Substitutions in a minibinder directed against an OmpR/PhoB-type domain

The target was an OmpR/PhoB-type domain-containing protein from Enterobacterales.

Target sequence: MPFVSDELLYGYTIFHHLEYRLSTRTLINIKNGRIKRFGMTKARLFEYLLAGMDNEIVYDNDIIIHVFDDYGLRCSKSYLLSMMKKIQNAFNTVGFERYPFTRIYGKAYKIDCGSLERIYVVKPSSH

Starting sequence of the 82-residue minibinder: NEEIILMLLINPDSEEYFKYFSEEDFDEALAILEKIYKEIEEEVKTASPEEKESLEKKLKGQKLLREEIESLKKKYKEWKKQ

All structures and outcomes were computed rather than measured, and real binding may differ.

(1) Introducing K63E into the starting binder gave an improvement in predicted binding. The starting design could not be placed reliably on the target, leaving no earlier contacts for comparison. The new glutamate, in helix 4, made no persistent contact with the target, so no direct interaction explained the benefit of reversing this charge. This design became the incumbent, the best so far and the basis for further substitution.

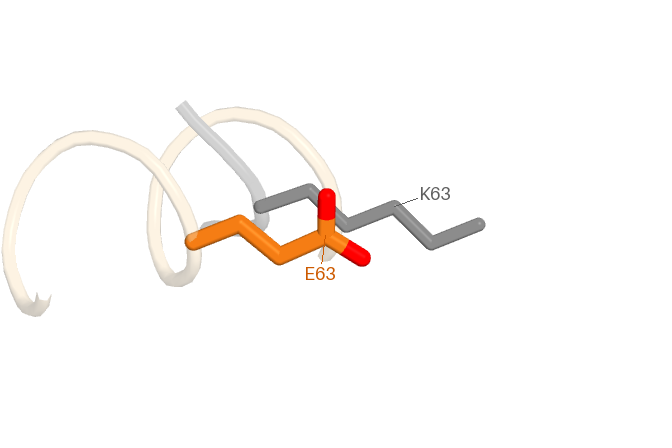
Binder substitution K63E, with the old side chain gray and the new one orange; target residues, blue in close-ups, are here too distant to be drawn. In every panel, a dashed line is a polar contact in that particular model; the description keeps to bonds found in a majority of the models.

(2) With I5L and K57R together, predicted binding suffered greatly. In the incumbent, I5 of helix 1 rested against target L73, and K57 of helix 4 formed a salt bridge with target D70. Both substitutions preserved chemical class, yet no reliable complex was obtained. Side-chain shape may therefore have mattered at one or both sites, although their effects could not be separated. Neither was kept.

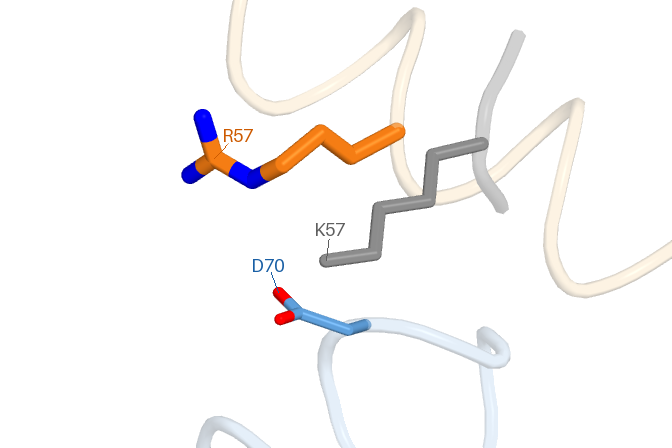
Binder substitution K57R beside target D70.

(3) Modelled binding after E2Q was stronger. Binder E2, in helix 1, had only grazed target R74, whereas Q2 hydrogen-bonded to the backbone of target G72 and R74 and lay against L73. An amide can donate hydrogen bonds to backbone carbonyls and a carboxylate cannot, which plausibly explained the gain. Other helix 1 contacts rearranged: binder L9 reached target L73 as binder I5 left it, and binder L6 gained a backbone hydrogen bond to target Y79 while losing target F68. E2Q was carried forward.

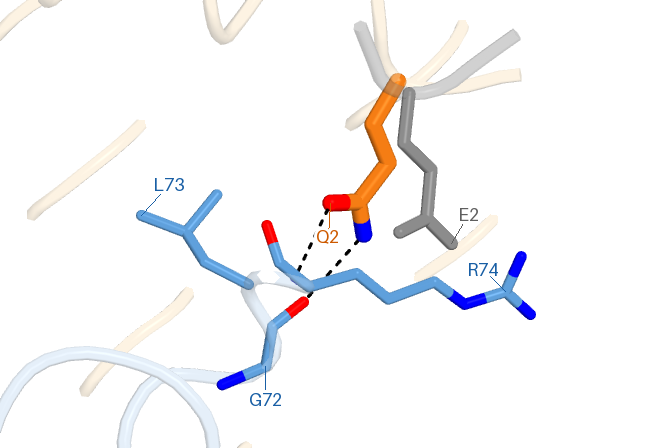
Binder substitution E2Q with target G72, L73 and R74.

(4) Predicted affinity after D25A stood above that of the incumbent. Neither aspartate nor alanine at this helix 3 position engaged the target consistently, so the contacts did not account for the result. Alanine favors helices more than aspartate does and may have helped the binder's own fold. D25A was retained.

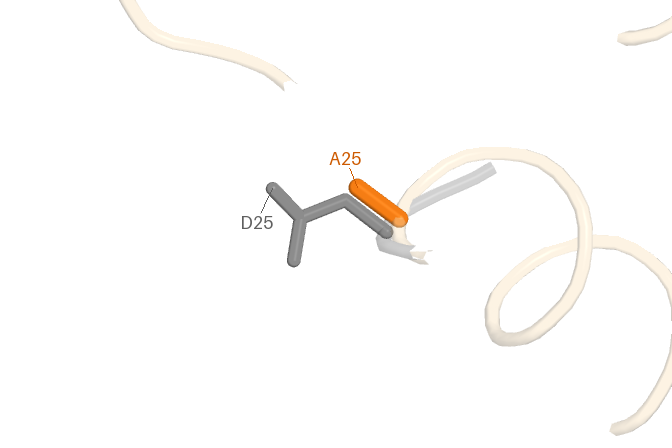
Binder substitution D25A, with no target residue near enough to show.

(5) Introducing L65T produced essentially no shift in predicted binding. Binder L65, in helix 4, had lain against target Y71 and L73, while the smaller, more polar threonine only brushed L73. In helix 1, Q2 lost its contacts with target G72 and L73, but binder L6 gained target F68 and C75, and binder E3 gained target Y79. These changes may have offset one another. The incumbent kept L65.

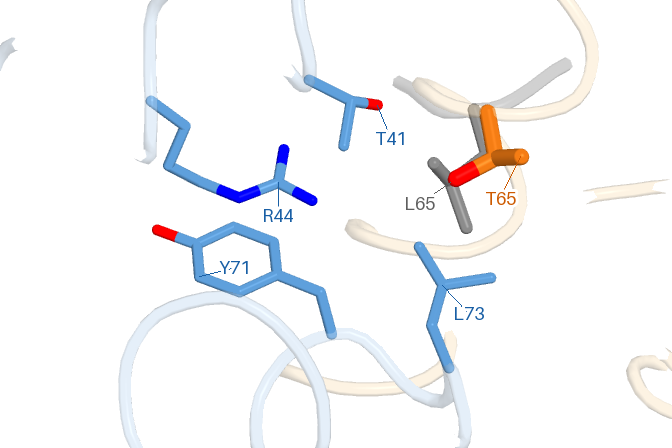
Binder substitution L65T with target T41, R44, Y71 and L73.

(6) In the case of E67M, computed binding suffered severely. Binder E67, in helix 4, had no lasting target contact, yet the methionine design could not be positioned with confidence. The loss of a direct interaction thus offered no explanation, and the substitution was discarded.

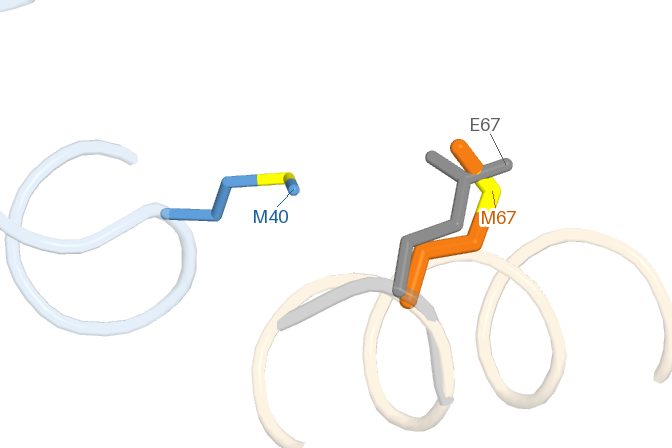
Binder substitution E67M, superimposed on the earlier design's pose, near target M40.

(7) Predicted binding after E67I was much weaker. As with methionine, replacing a glutamate that had no regular partner on the target left the complex uncertain. The β-branching of isoleucine can be unfavorable in a helix, but methionine is unbranched, so loss of charge or polarity was the more likely common cause. E67 remained.

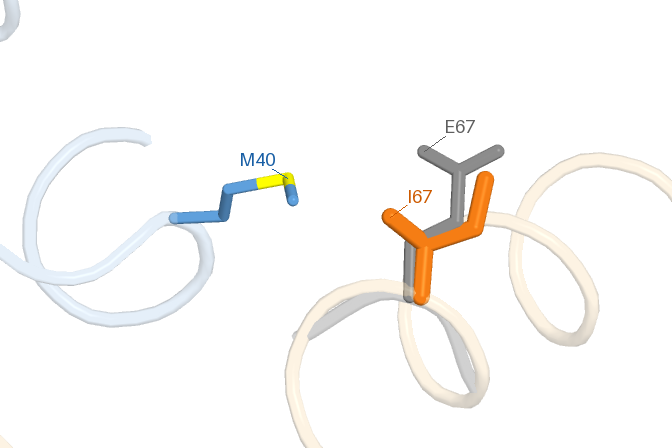
Binder substitution E67I, superimposed on the earlier design's pose, near target M40.

(8) Expected affinity after Q2I stood far below that of the incumbent. Binder Q2 had combined contact with target L73 and hydrogen bonds to the backbone of target G72 and R74. Isoleucine could in principle supply the nonpolar contact, but its side chain cannot form those bonds, which may be why no dependable binding mode emerged. Q2 was kept.

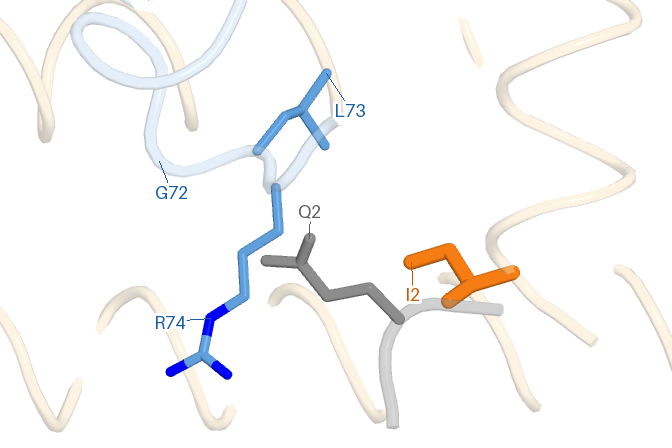
Binder substitution Q2I, overlaid on the earlier design's pose, with target G72, L73 and R74.

(9) Introducing E67W led to a large decline in predicted binding. Again the binder could not be placed reliably, although E67 had made no stable target contact. Flexible, branched and aromatic hydrophobic residues had now fared alike, suggesting that the glutamate contributed indirectly, perhaps through charge balance or helix stability. The incumbent was unchanged.

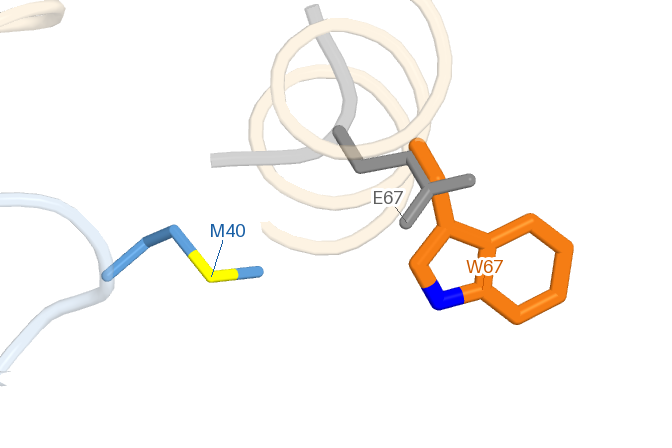
Binder substitution E67W near target M40.

(10) With I10H and E68S combined, modelled binding suffered heavily. Binder I10, in helix 1, had nestled against target Y79, S82 and M83. Binder E68, in helix 4, had hydrogen-bonded to the backbone of target M40 and T41 and to the T41 side chain. The new design yielded no trustworthy complex. Histidine may have been too polar for the first site, or serine too short for the second, but neither was tested alone. Both were rejected.

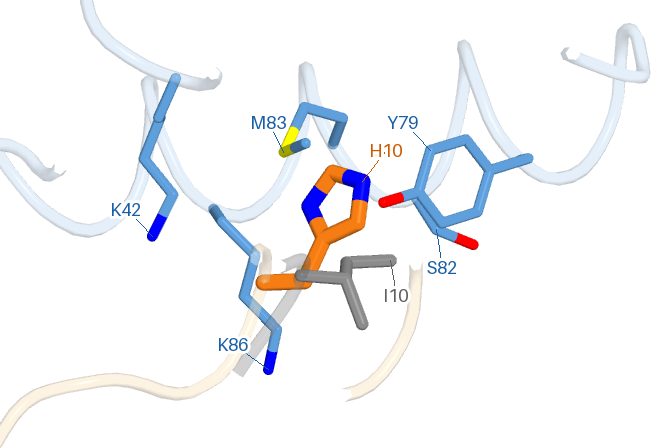
Binder substitution I10H, overlaid on the earlier design's pose, with target K42, Y79, S82, M83 and K86.

(11) Computed binding after Q2E was far weaker. This reversion removed the amide that had bonded to the backbone of target G72 and R74, and the binder's placement became uncertain. The direction agreed with design 3 and supported a role for a hydrogen-bond donor here. The contacts did not explain why the penalty was so large, since design 1 had bound in the model with E2 present. Q2 stayed.

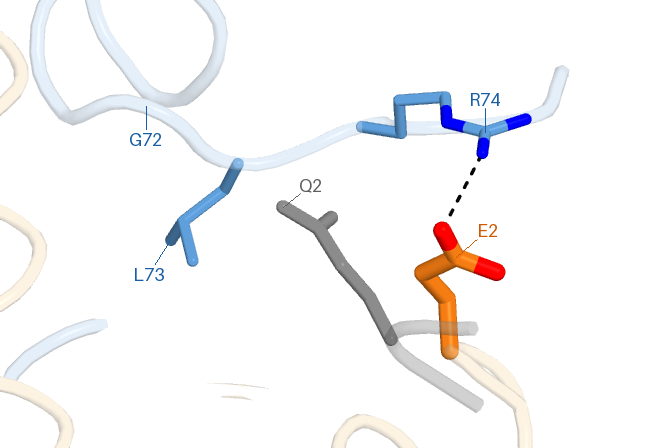
Binder substitution Q2E with target G72, L73 and R74.

(12) Predicted affinity after P12L and S14E stood above that of the incumbent. Both lay in the binder loop following helix 1. P12 had made only glancing contact with target K42, and L12 made none that persisted. S14 had lacked a regular partner, whereas E14 formed a salt bridge with target K86, which also gained a hydrogen bond from binder Y17. Binder E3 and L6 regained target Y79 and F68, respectively, while binder Q2 lost its bond to target G72. Charge pairing was a plausible source of the gain, but removing proline could also have relaxed the loop. Both substitutions were carried forward.

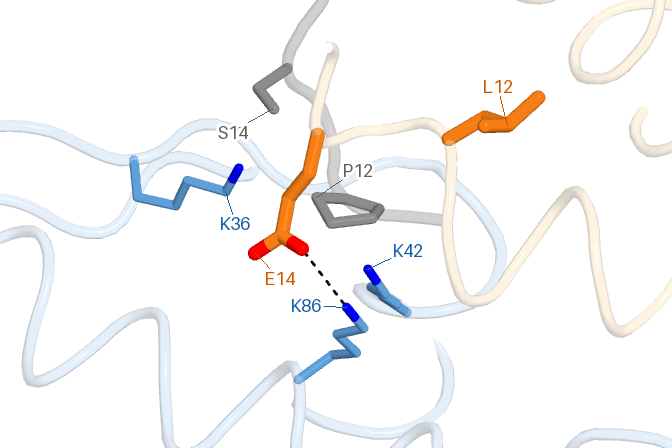
Binder substitutions S14E and P12L with target K36, K42 and K86.

(13) Introducing E14S and Q62N gave no appreciable shift in expected binding. Binder S14 gave up the salt bridge to target K86 and only skimmed target K36. In helix 4, Q62 had hydrogen-bonded to the backbone of target Y71 and G72, whereas the shorter asparagine scarcely reached Y71. A new hydrogen bond from the backbone of binder L9 to target K42 may have compensated. Neither lost interaction appeared indispensable in this combination, but the incumbent kept E14 and Q62.

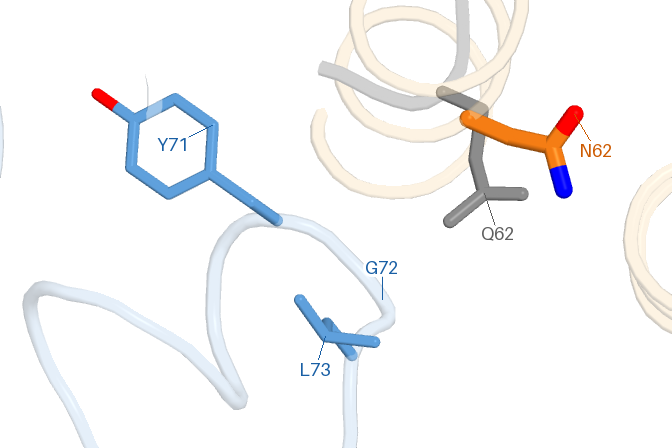
Binder substitution Q62N with target Y71, G72 and L73.

(14) As for Q62E with E68R, predicted binding suffered sharply. Both original helix 4 residues had bonded to the target backbone, Q62 at Y71 and G72, and E68 at M40 and T41. No reliable arrangement was found after the change. Glutamate lacks the donor group of glutamine, and arginine replaces an acceptor with a bulky, positive donor, so either could have mismatched its backbone partners. The pair was discarded.

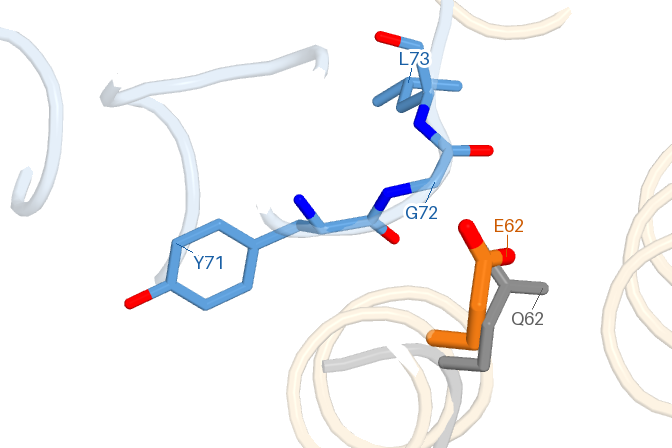
Binder substitution Q62E, superimposed on the earlier design's pose, with target Y71, G72 and L73.

(15) Modelled binding after Q2K was much weaker. Binder Q2 had lain against target L73 and R74 and bonded to the R74 backbone, but lysine held no consistent contact. The binder shifted: its E3, L9 and I10 lost interactions with target Y79, T41 and K42, respectively, while new contacts included a salt bridge from binder E14 to target R37. Lysine can donate hydrogen bonds, so that ability alone seemed insufficient, and its length or its positive charge near target R74 may have interfered. Q2 was retained.

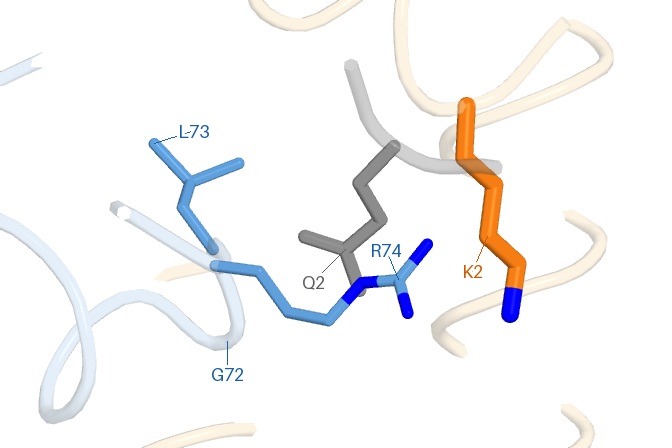
Binder substitution Q2K with target G72, L73 and R74.

(16) Computed affinity after E43K stood above that of the incumbent. This helix 3 position had no sustained target contact before or after the charge reversal, and elsewhere binder L64 lost its contact with target M40. The contacts therefore did not explain the improvement, which may have arisen from electrostatics within the binder. E43K was carried forward.

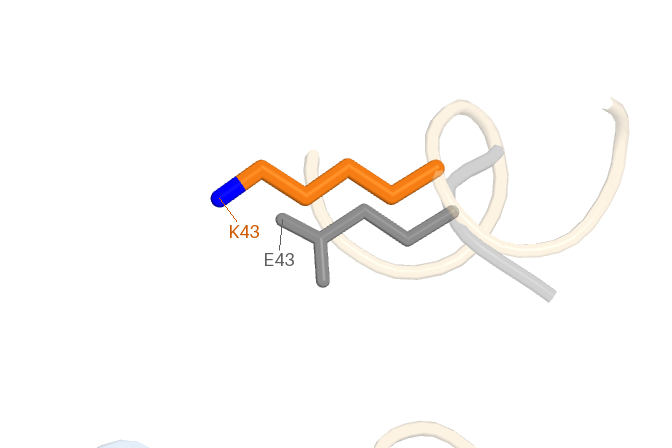
Binder substitution E43K, with no target residue within drawing range.

(17) Introducing K58S brought a large decline in predicted binding. Binder K58, in helix 4, had extended along target D70 and G72, whereas serine made only marginal contact with target D69, D70 and Y71. Binder L65 gained target Y71, but binder L6 lost target C75 and binder D13 lost its backbone hydrogen bond to target K36. A long, positive side chain probably suited this acidic patch better, even without a defined salt bridge. K58 was kept.

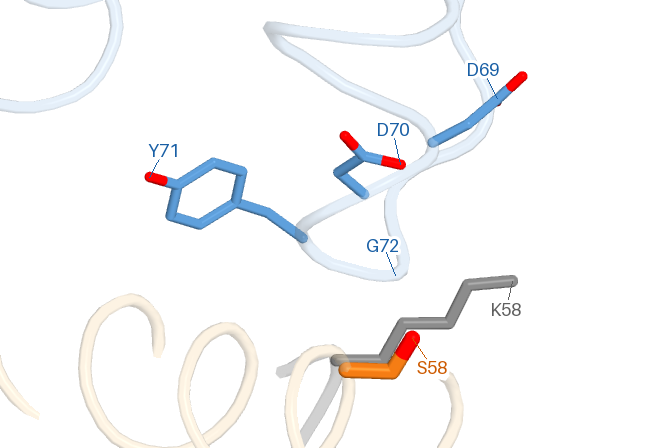
Binder substitution K58S with target D69, D70, Y71 and G72.

The best design overall was design 16, which carried E2Q, P12L, S14E, D25A, E43K and K63E. Its predicted binding was far better than that of the starting design, and its interface was modelled with confidence.

Final sequence: NQEIILMLLINLDEEEYFKYFSEEAFDEALAILEKIYKEIEEKVKTASPEEKESLEKKLKGQELLREEIESLKKKYKEWKKQ

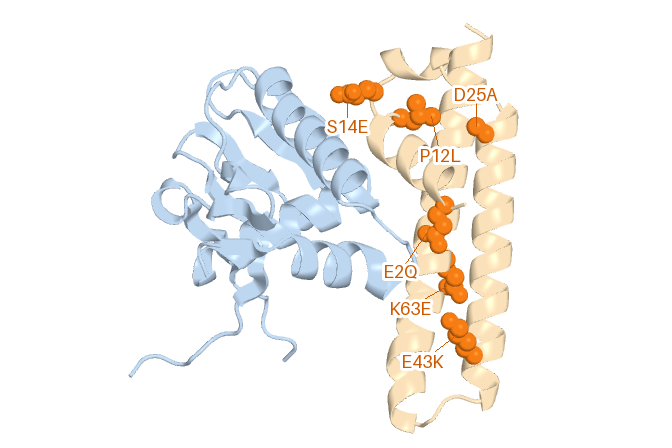
The whole final complex, with the target pale blue, the binder pale orange and the side chains that differ from the start shown as orange spheres.

For this target, the predictions favored a nonpolar center bordered by backbone hydrogen bonds and complementary charges. Binder helix 1 supplied most of the center: I5, L6, M7 and I10 together covered target F68, L73, C75, Y79 and M83, with binder L9 against target T41. Binder L65 also met target L73, although threonine was tolerated there. The clearest preference was for a neutral amide at binder position 2, where glutamine bonded to the target backbone and outperformed glutamate, isoleucine and lysine.

On helix 4, the predictions favored lysines at positions 57 and 58 beside target D70, and glutamate at 68 against target M40 and T41. Of these, only K58 was tested alone. Binder Q62 bonded to the backbone of target Y71 and G72, while binder D13 and E14 paired with target K42 and K86, and binder Y17 also bonded to K86. Q62 and E14 could nevertheless be replaced together by smaller polar residues with little predicted change. Among binder positions without lasting contacts, A25, K43, E63 and E67 were each preferred over the alternatives tried.

The predictions argued against replacing binder Q2, shortening K58 to serine or making position 67 hydrophobic. They also disfavored the pairs I5L with K57R, I10H with E68S, and Q62E with E68R, although the responsible substitution within each pair remained unresolved.